Engineer: The target is an ArsR family transcriptional regulator from Opitutae: MELIPIYECLCDPTRLRLLNVLAQGPLCVCHFQEILAEPQVKISKHLAYLRARGLVEVERQGNWMVYGLPAKPARELKANLACLQDCAQEDPVFKRDLARLKRLAPKFAETSPCGCS

The starting antibody Fv is: VH: EVQLVQSGAEVKKPGSSVKVSCKASGGSISDSPISWVRQAPGQGLEWMGVIDPLRDIQNYAQKFQGRVTITADESTSTAYMELSSLRSEDTAVYYCARQGRVTRYLDSWGQGTLVTVSS VL: NFMLTQPHSVSESPGKTVTISCTRSSGDSDYFYVQWYQQRPGSAPTTVIYELYKRPSGVPDRFSGSIDSSSNSASLTISGLKTEDEADYYCQSHEVLEYVNVFGGGTKLTVL

Backbone model:
């Protein structure tokens, strides 16, 4: 995987937030909307951008389209994701996103299935 | 729904190899990664490795690195686990299981294959 | 890289509630998503909880999962215990950026 495409993916605040949240586990598109408090159309466009470049994967689980980080990413991608996790620990936006994830995750398991693609 | 059917029980001598098959029906073997898990008598579950044919990925537990080879044949919809240099402590039931590529849970298990290693 | 520790056995009376813990040792990752499997003697395991909280179709809602991230611990809770719940229970987790799976040692649940 080439570095320039990776850095192009990482040079966006919304995409960094999506990747930071996905480092905690897989999520449906609808759940991203609740965590980031951003419009679903914007989130879907960024997820499609990341997916087309191999930074995220999607899988159907029943009626759910679930996004996650690649299980065994290329060496260059793995190094950059690890850097994101280390550098993002003190960022108030990322901390808020993770706090929302922790609070909302049990509710996600009990709500209606998300059919977003 | 995908069902996994494994090959029958085997008796092996120490130092030999065993190759257990896992055939997918109701879908293709490449639809999801396949993990292999073993269970020695009276013991717990132990993960051995995984293959993702769609992504061309194989990964093995450190304990089995160098002795285990996991392969898949999409034309027959069958995965294989081969364990070499068998010892008596390799006596176990060997399971294949379908694992989510993203969600990582083992949602469909084969019936298990007993491999007995004895003189 | 990490280990999962479960109590060796737990027991409780029918109709009561039991909780089985799964504690992760210190590891290289903050990621801790846990699956729970039930295994009856002579049978392959079946999933009762995945992704910390979710139940597969057909698993009764008296099975629930929870997490205490401050203690690196996940729990399986079974309320309204029935004699058919007597089985071995395993937790399983994985690394975020490695295709490596780890099982707990298993917990024998006895329903008295």
């Amino acid at each position: 995987m080439e570095l320039i495409p990776i850095y192009e993916c990482l040079c966006d605040p919304t995409r960094l937030r999506l990747l930071n949240v996905l480092a905690q586990g897989p999520l449906c598109v609808c759940h991203f909307q609740e965590i980031l408090a951003e419009p679903q159309v914007k989130i879907s466009k960024h997820l499609a951008y990341l997916r087309a470049r191999g930074l995220v994967e999607v899988e159907r689980q029943g009626n759910w389209m679930v996004y996650g980080l690649p299980a065994k990413p290329a060496r260059e991608l793995k190094a950059n994701l690890a850097c994101l996790q280390d550098c993002a620990q003190e960022d108030p936006v990322f901390k808020r996103d993770l706090a929302r994830l922790k609070r909302l995750a049990p509710k996600f398991a009990e709500t209606s299935p998300c059919g977003c693609s | 729904e995908v069902q996994l059917v494994q090959s029958g029980a085997e008796v092996k001598k120490p130092g030999s190899s065993v190759k257990v098959s896992c055939k997918a029906s109701g879908g293709s073997i490449s639809d999801s990664p396949i993990s292999w898990v073993r269970q020695a008598p009276g013991q717990g579950l132990e993960w051995m490795g995984v293959i993702d044919p769609l992504r061309d990925i194989q990964n093995y537990a450190q304990k089995f690195q160098g002795r285990v080879t996991i392969t898949a044949d999409e034309s027959t919809s069958t995965a294989y686990m081969e364990l070499s240099s068998l010892r008596s402590e390799d006596t176990a039931v060997y399971y294949c299981a379908r694992q989510g590529r993203v969600t990582r849970y083992l949602d469909s298990w084969g019936q298990g294959t007993l491999v007995t290693v004895s003189s | 890289n990490f280990m999962l520790t479960q109590p060796h056995s737990v027991s409780e009376s029918p109709g009561k509630t039991v909780t089985i813990s799964c504690t992760r040792s210190s590891g290289d990752s903050d990621y801790f998503y846990v699956q729970w499997y039930q295994q009856r003697p002579g049978s392959a395991p079946t999933t009762v909880i995945y992704e910390l909280y979710k139940r597969p179709s057909g698993v009764p809602d008296r099975f629930s999962g929870s997490i205490d991230s401050s203690s690196n611990s996940a729990s399986l809770t079974i309320s309204g215990l029935k004699t058919e719940d007597e089985a071995d229970y395993y937790c399983q987790s994985h690394e975020v950026l490695e295709y490596v799976n780890v099982f707990g040692g298993g917990t024998k649940l006895t329903v008295l």

Where does it sit?

Analyst: Across the target strands carrying Glu57, Glu59 and Val66, and the loops around Pro26 and Ala71. Antibody residues are marked heavy or light, the rest are the target's, and numbering is sequential along each chain. All structures and outcomes here are a model's predictions, and real binding may differ.

Engineer: What about light Tyr33 to Asn, Val96 to Glu and Glu98 to His?

Analyst: That mutant ranks far lower than its parent, the best design so far. In the parent, light Tyr33 in CDR-L1 lies against Gln24, Gly25 and Pro26. In CDR-L3, light Val96 grazes the target and light Glu98 forms a salt bridge with Lys78. The mutant has no reliable placement. Losing the ring or the charge pair could matter, but their effects can't be separated.

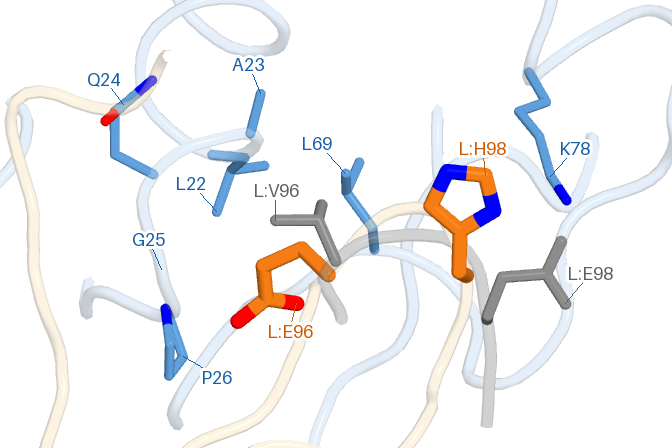
Light Val96 to Glu and Glu98 to His near target Ala23, Leu69 and Lys78, with old side chains gray, new ones orange and target residues blue. Here and below, any dashes link polar atoms that lie close in one sampled model; some don't hold up in repeat predictions, and the text doesn't count them.

Engineer: Heavy Val102 to Lys?

Analyst: By the model, it is far less likely to bind. This CDR-H3 valine nestles among Pro26, Glu57, Val58, Glu59, Val66 and Tyr67, and its backbone hydrogen-bonds to Glu59. The mutant's position is uncertain, but a long, charged side chain probably fits this snug, partly nonpolar spot badly.

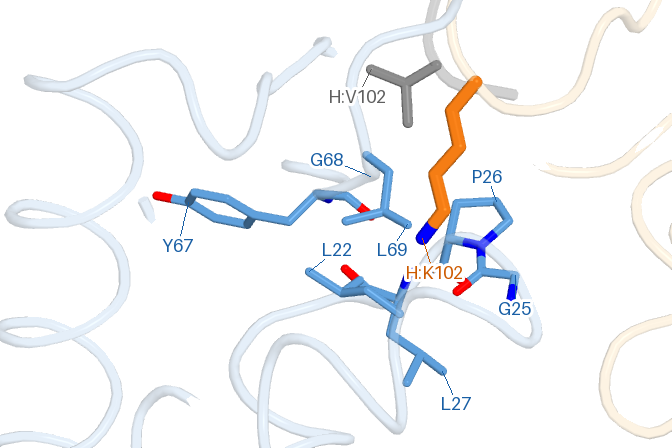
Heavy Val102 to Lys, laid onto the parent's pose, near target Pro26, Tyr67 and Leu69.

Engineer: Heavy Ser32 to Ala with Arg104 to Tyr?

Analyst: This ranks higher and becomes the parent. Heavy position 32, in CDR-H1, makes no steady contact either way. Heavy Arg104 rests on Ala71, which the tyrosine only brushes. Among shifts elsewhere, heavy Thr103 gains packing and a hydrogen bond with Glu59. The benefit may be indirect, and neither replacement can take sole credit.

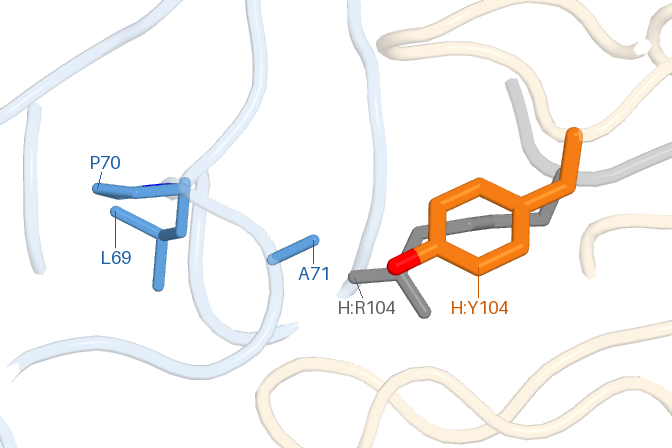
Heavy Arg104 to Tyr beside target Leu69, Pro70 and Ala71.

Engineer: Light Tyr53 to Gln and His94 to Gln?

Analyst: The pair ranks far lower. Light Tyr53 in CDR-L2 packs against Phe108 and Ala109; glutamine keeps Ala109 and hydrogen-bonds to its backbone, but loses Phe108. Light His94 leans on Pro26, which its replacement hardly reaches. Flat rings seem to suit these nonpolar surfaces better than flexible amides, though either loss could dominate.

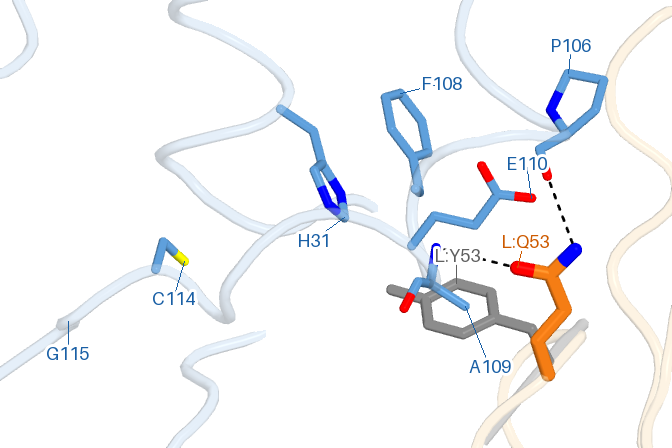
Light Tyr53 to Gln near target Pro106, Phe108 and Ala109.

Engineer: Heavy Arg55 to Thr, with light Tyr33 to Leu and Tyr99 to His?

Analyst: Predicted binding becomes much less likely. In the parent, heavy Arg55 in CDR-H2 forms a salt bridge with Glu57, light Tyr33 covers Pro26, and light Tyr99 meets Ala71 and Lys72. Threonine cannot supply that charge, but without a dependable mutant complex the cause stays open.

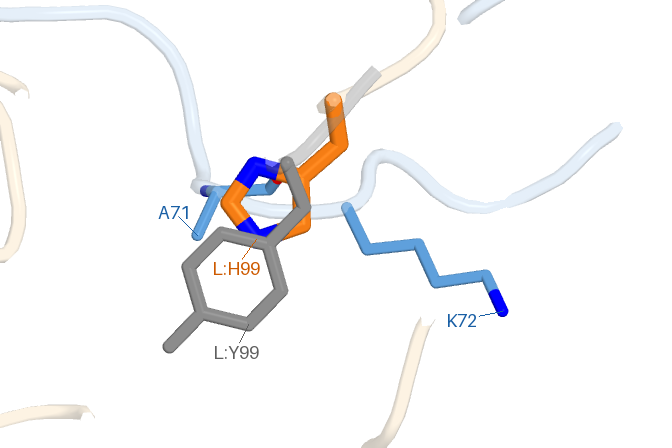
Light Tyr99 to His beside target Ala71 and Lys72.

Engineer: Heavy Thr103 to Asn and light Lys54 to Val?

Analyst: It falls far below the parent. Heavy Thr103 hydrogen-bonds to Glu59 through both backbone and side chain and packs against Val66, whereas light Lys54 only skims Gln61 and Cys116. That makes losing the threonine the likelier cause, although the model cannot place this mutant confidently.

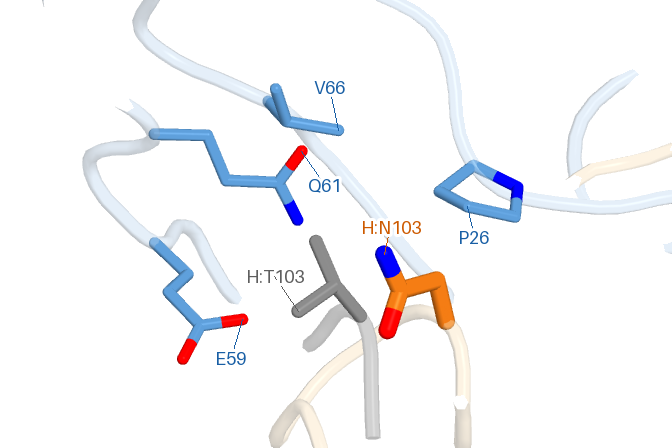
Heavy Thr103 to Asn near target Glu59, Gln61 and Val66.

Engineer: Heavy Arg101 to His?

Analyst: The model makes this more likely to bind, so it is carried forward. The arginine, in CDR-H3, packs against Glu57 and bonds through its backbone to Glu59. Histidine keeps both contacts, packs against Glu59 too, and adds hydrogen bonds to Glu57 and the backbone of Val58. A compact polar ring apparently matches this strand better than a long cation, despite the nearby acids.

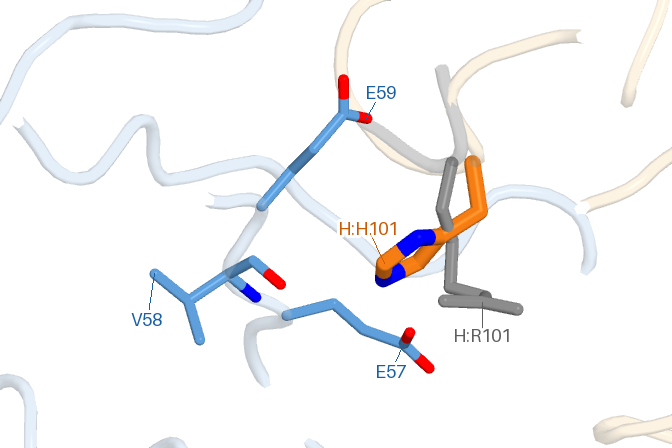
Heavy Arg101 to His beside target Glu57, Val58 and Glu59.

Engineer: Heavy Leu54 to Glu and Tyr105 to Ile, plus light Asp30 to Tyr?

Analyst: Together they rank higher, and all three enter the parent. Before and after, heavy position 54 has no steady contact and heavy position 105 just grazes Gln61. In CDR-L1, light Asp30 touches Lys102 and makes a backbone hydrogen bond to Gln24; tyrosine gives up that bond and spreads over Gln24, Leu98 and Lys102. This mutant alone can't show which replacement helps.

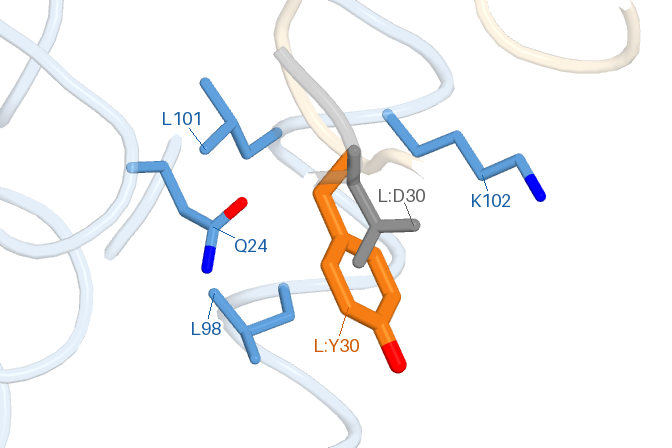
Light Asp30 to Tyr near target Gln24, Leu98 and Lys102.

Engineer: Heavy Ile57 to Tyr and Thr103 to Asn, with light Tyr31 to Asn?

Analyst: That ranks far lower, with no trustworthy pose. In the parent, heavy Ile57 touches Lys72, and heavy Thr103 holds Glu59. Light Tyr31 fits among Gln24, Gly25, Leu27, Leu101 and Ala105 and hydrogen-bonds to the Pro26 backbone, a span asparagine probably cannot cover. Both mutants carrying heavy Asn103 drop steeply, but neither isolates it.

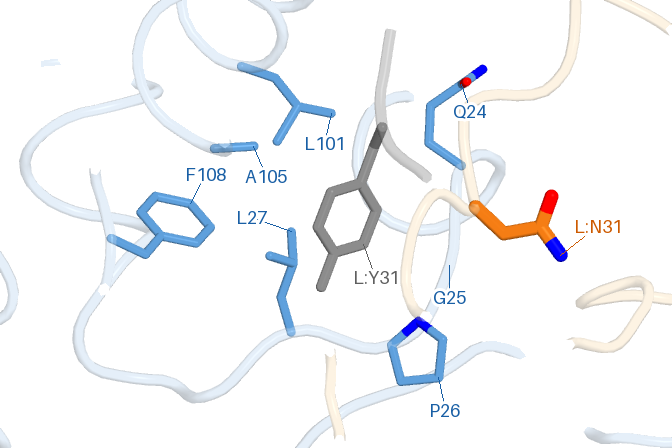
Light Tyr31 to Asn, laid onto the parent's pose, near target Pro26, Leu27, Leu101 and Ala105.

Engineer: Heavy Ile57 to Arg and light Tyr99 to Phe?

Analyst: The ranking is about the same, so the parent stays. Arginine keeps the Lys72 contact and adds a salt bridge to target Glu57, while heavy Asn59 lets go of Lys72, perhaps offsetting the gain. Phenylalanine preserves the tyrosine's contacts with Ala71 and Lys72, suggesting the hydroxyl is dispensable.

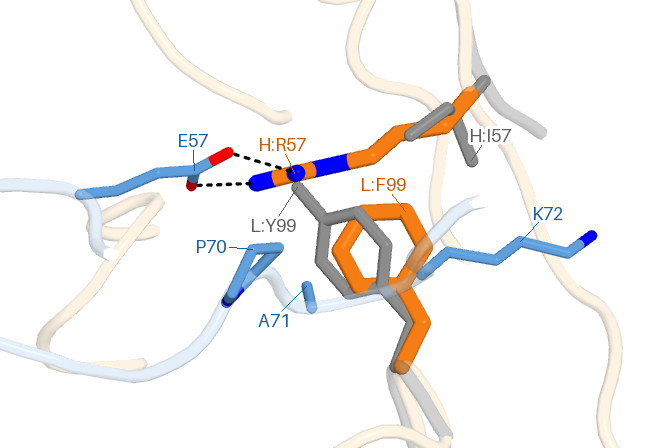
Light Tyr99 to Phe and heavy Ile57 to Arg near target Glu57, Ala71 and Lys72.

Engineer: Light Tyr30 to Gly?

Analyst: It comes out roughly level and isn't kept. The packing on Gln24 and Leu98 disappears, leaving a faint touch on Lys102. So the earlier gain may owe more to removing the aspartate, or to the heavy replacements, than to this ring.

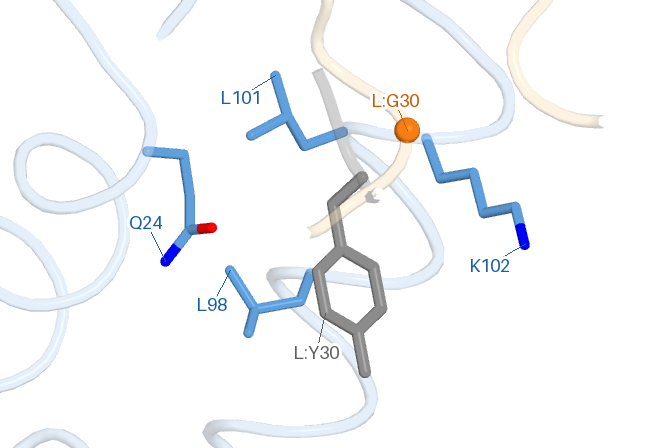
Light Tyr30 to Gly near target Gln24, Leu98 and Lys102.

Engineer: Light Tyr99 to Leu?

Analyst: Binding is about as likely, by the model, and the tyrosine stays. Leucine retains the backbone-to-backbone hydrogen bond with Ala71 and the packing on Ala71 and Lys72, so an aromatic ring looks unnecessary here.

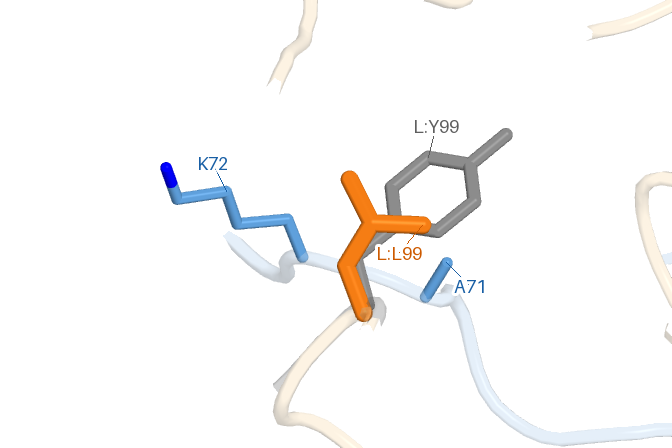
Light Tyr99 to Leu beside target Ala71 and Lys72.

Engineer: Light Tyr33 to Ile?

Analyst: This one ranks lower. Both side chains meet Pro26, so that contact alone doesn't explain it. A few contacts vanish elsewhere, and a branched side chain may cover proline less well than an aromatic face.

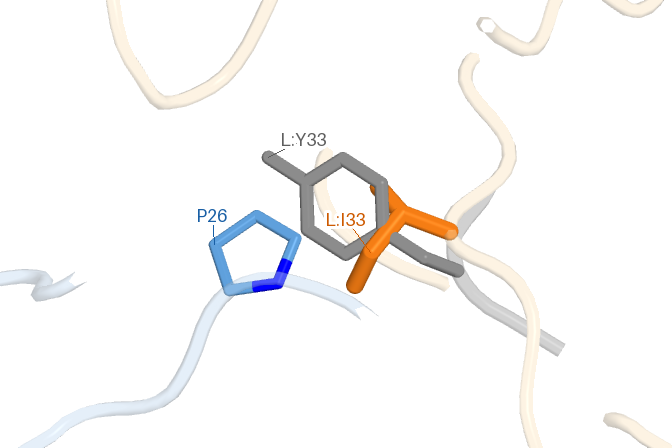
Light Tyr33 to Ile beside target Pro26.

Engineer: Light Tyr33 to Glu?

Analyst: It too ranks below the parent. Glutamate still reaches Pro26, but puts a charge against a nonpolar ring. Since isoleucine also loses ground, tyrosine's shape probably matters, which fits the steep drops of the combined mutants carrying Asn or Leu here.

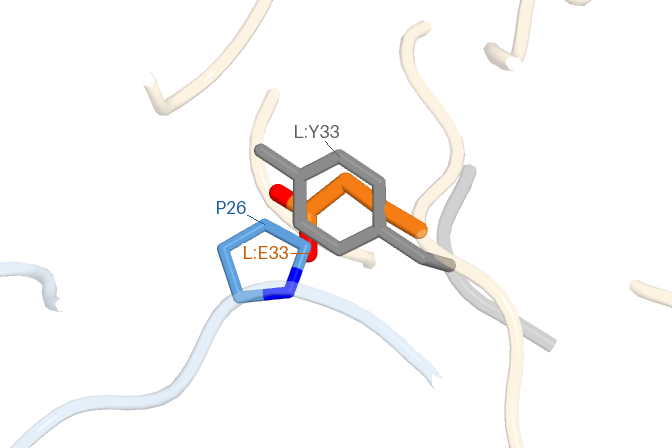
Light Tyr33 to Glu beside target Pro26.

Engineer: Which design ranks highest overall?

Analyst: The one with heavy Ala32, Glu54, His101, Tyr104 and Ile105, plus light Tyr30. It ranks far above the start, with a confidently predicted interface: VH: EVQLVQSGAEVKKPGSSVKVSCKASGGSISDAPISWVRQAPGQGLEWMGVIDPERDIQNYAQKFQGRVTITADESTSTAYMELSSLRSEDTAVYYCARQGHVTYILDSWGQGTLVTVSS VL: NFMLTQPHSVSESPGKTVTISCTRSSGDSYYFYVQWYQQRPGSAPTTVIYELYKRPSGVPDRFSGSIDSSSNSASLTISGLKTEDEADYYCQSHEVLEYVNVFGGGTKLTVL

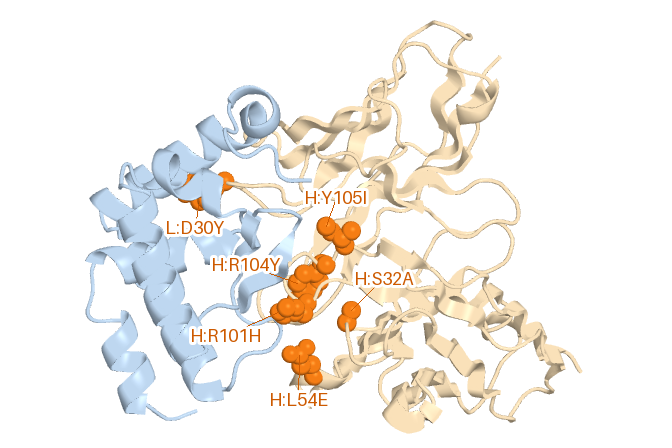
The whole final complex, with the target pale blue, the antibody pale orange and side chains that differ from the start as orange spheres.

Engineer: So what does this target want from a binder?

Analyst: Along the Glu57 to Glu59 strand, the predictions favor compact CDR-H3 side chains: a hydrogen-bonding histidine at heavy 101, a small nonpolar valine at heavy 102, and probably threonine at heavy 103. They favor tyrosine at light 33 against Pro26. Combined mutants suggest, less firmly, keeping the rings of light Tyr31, Tyr53 and His94, and the salt bridge from light Glu98 to Lys78. Light 30 tolerates glycine, and light 99 accepts leucine or phenylalanine. The predictions argue against lysine at heavy 102, nonaromatic replacements at light 33 and, tentatively, asparagine at heavy 103.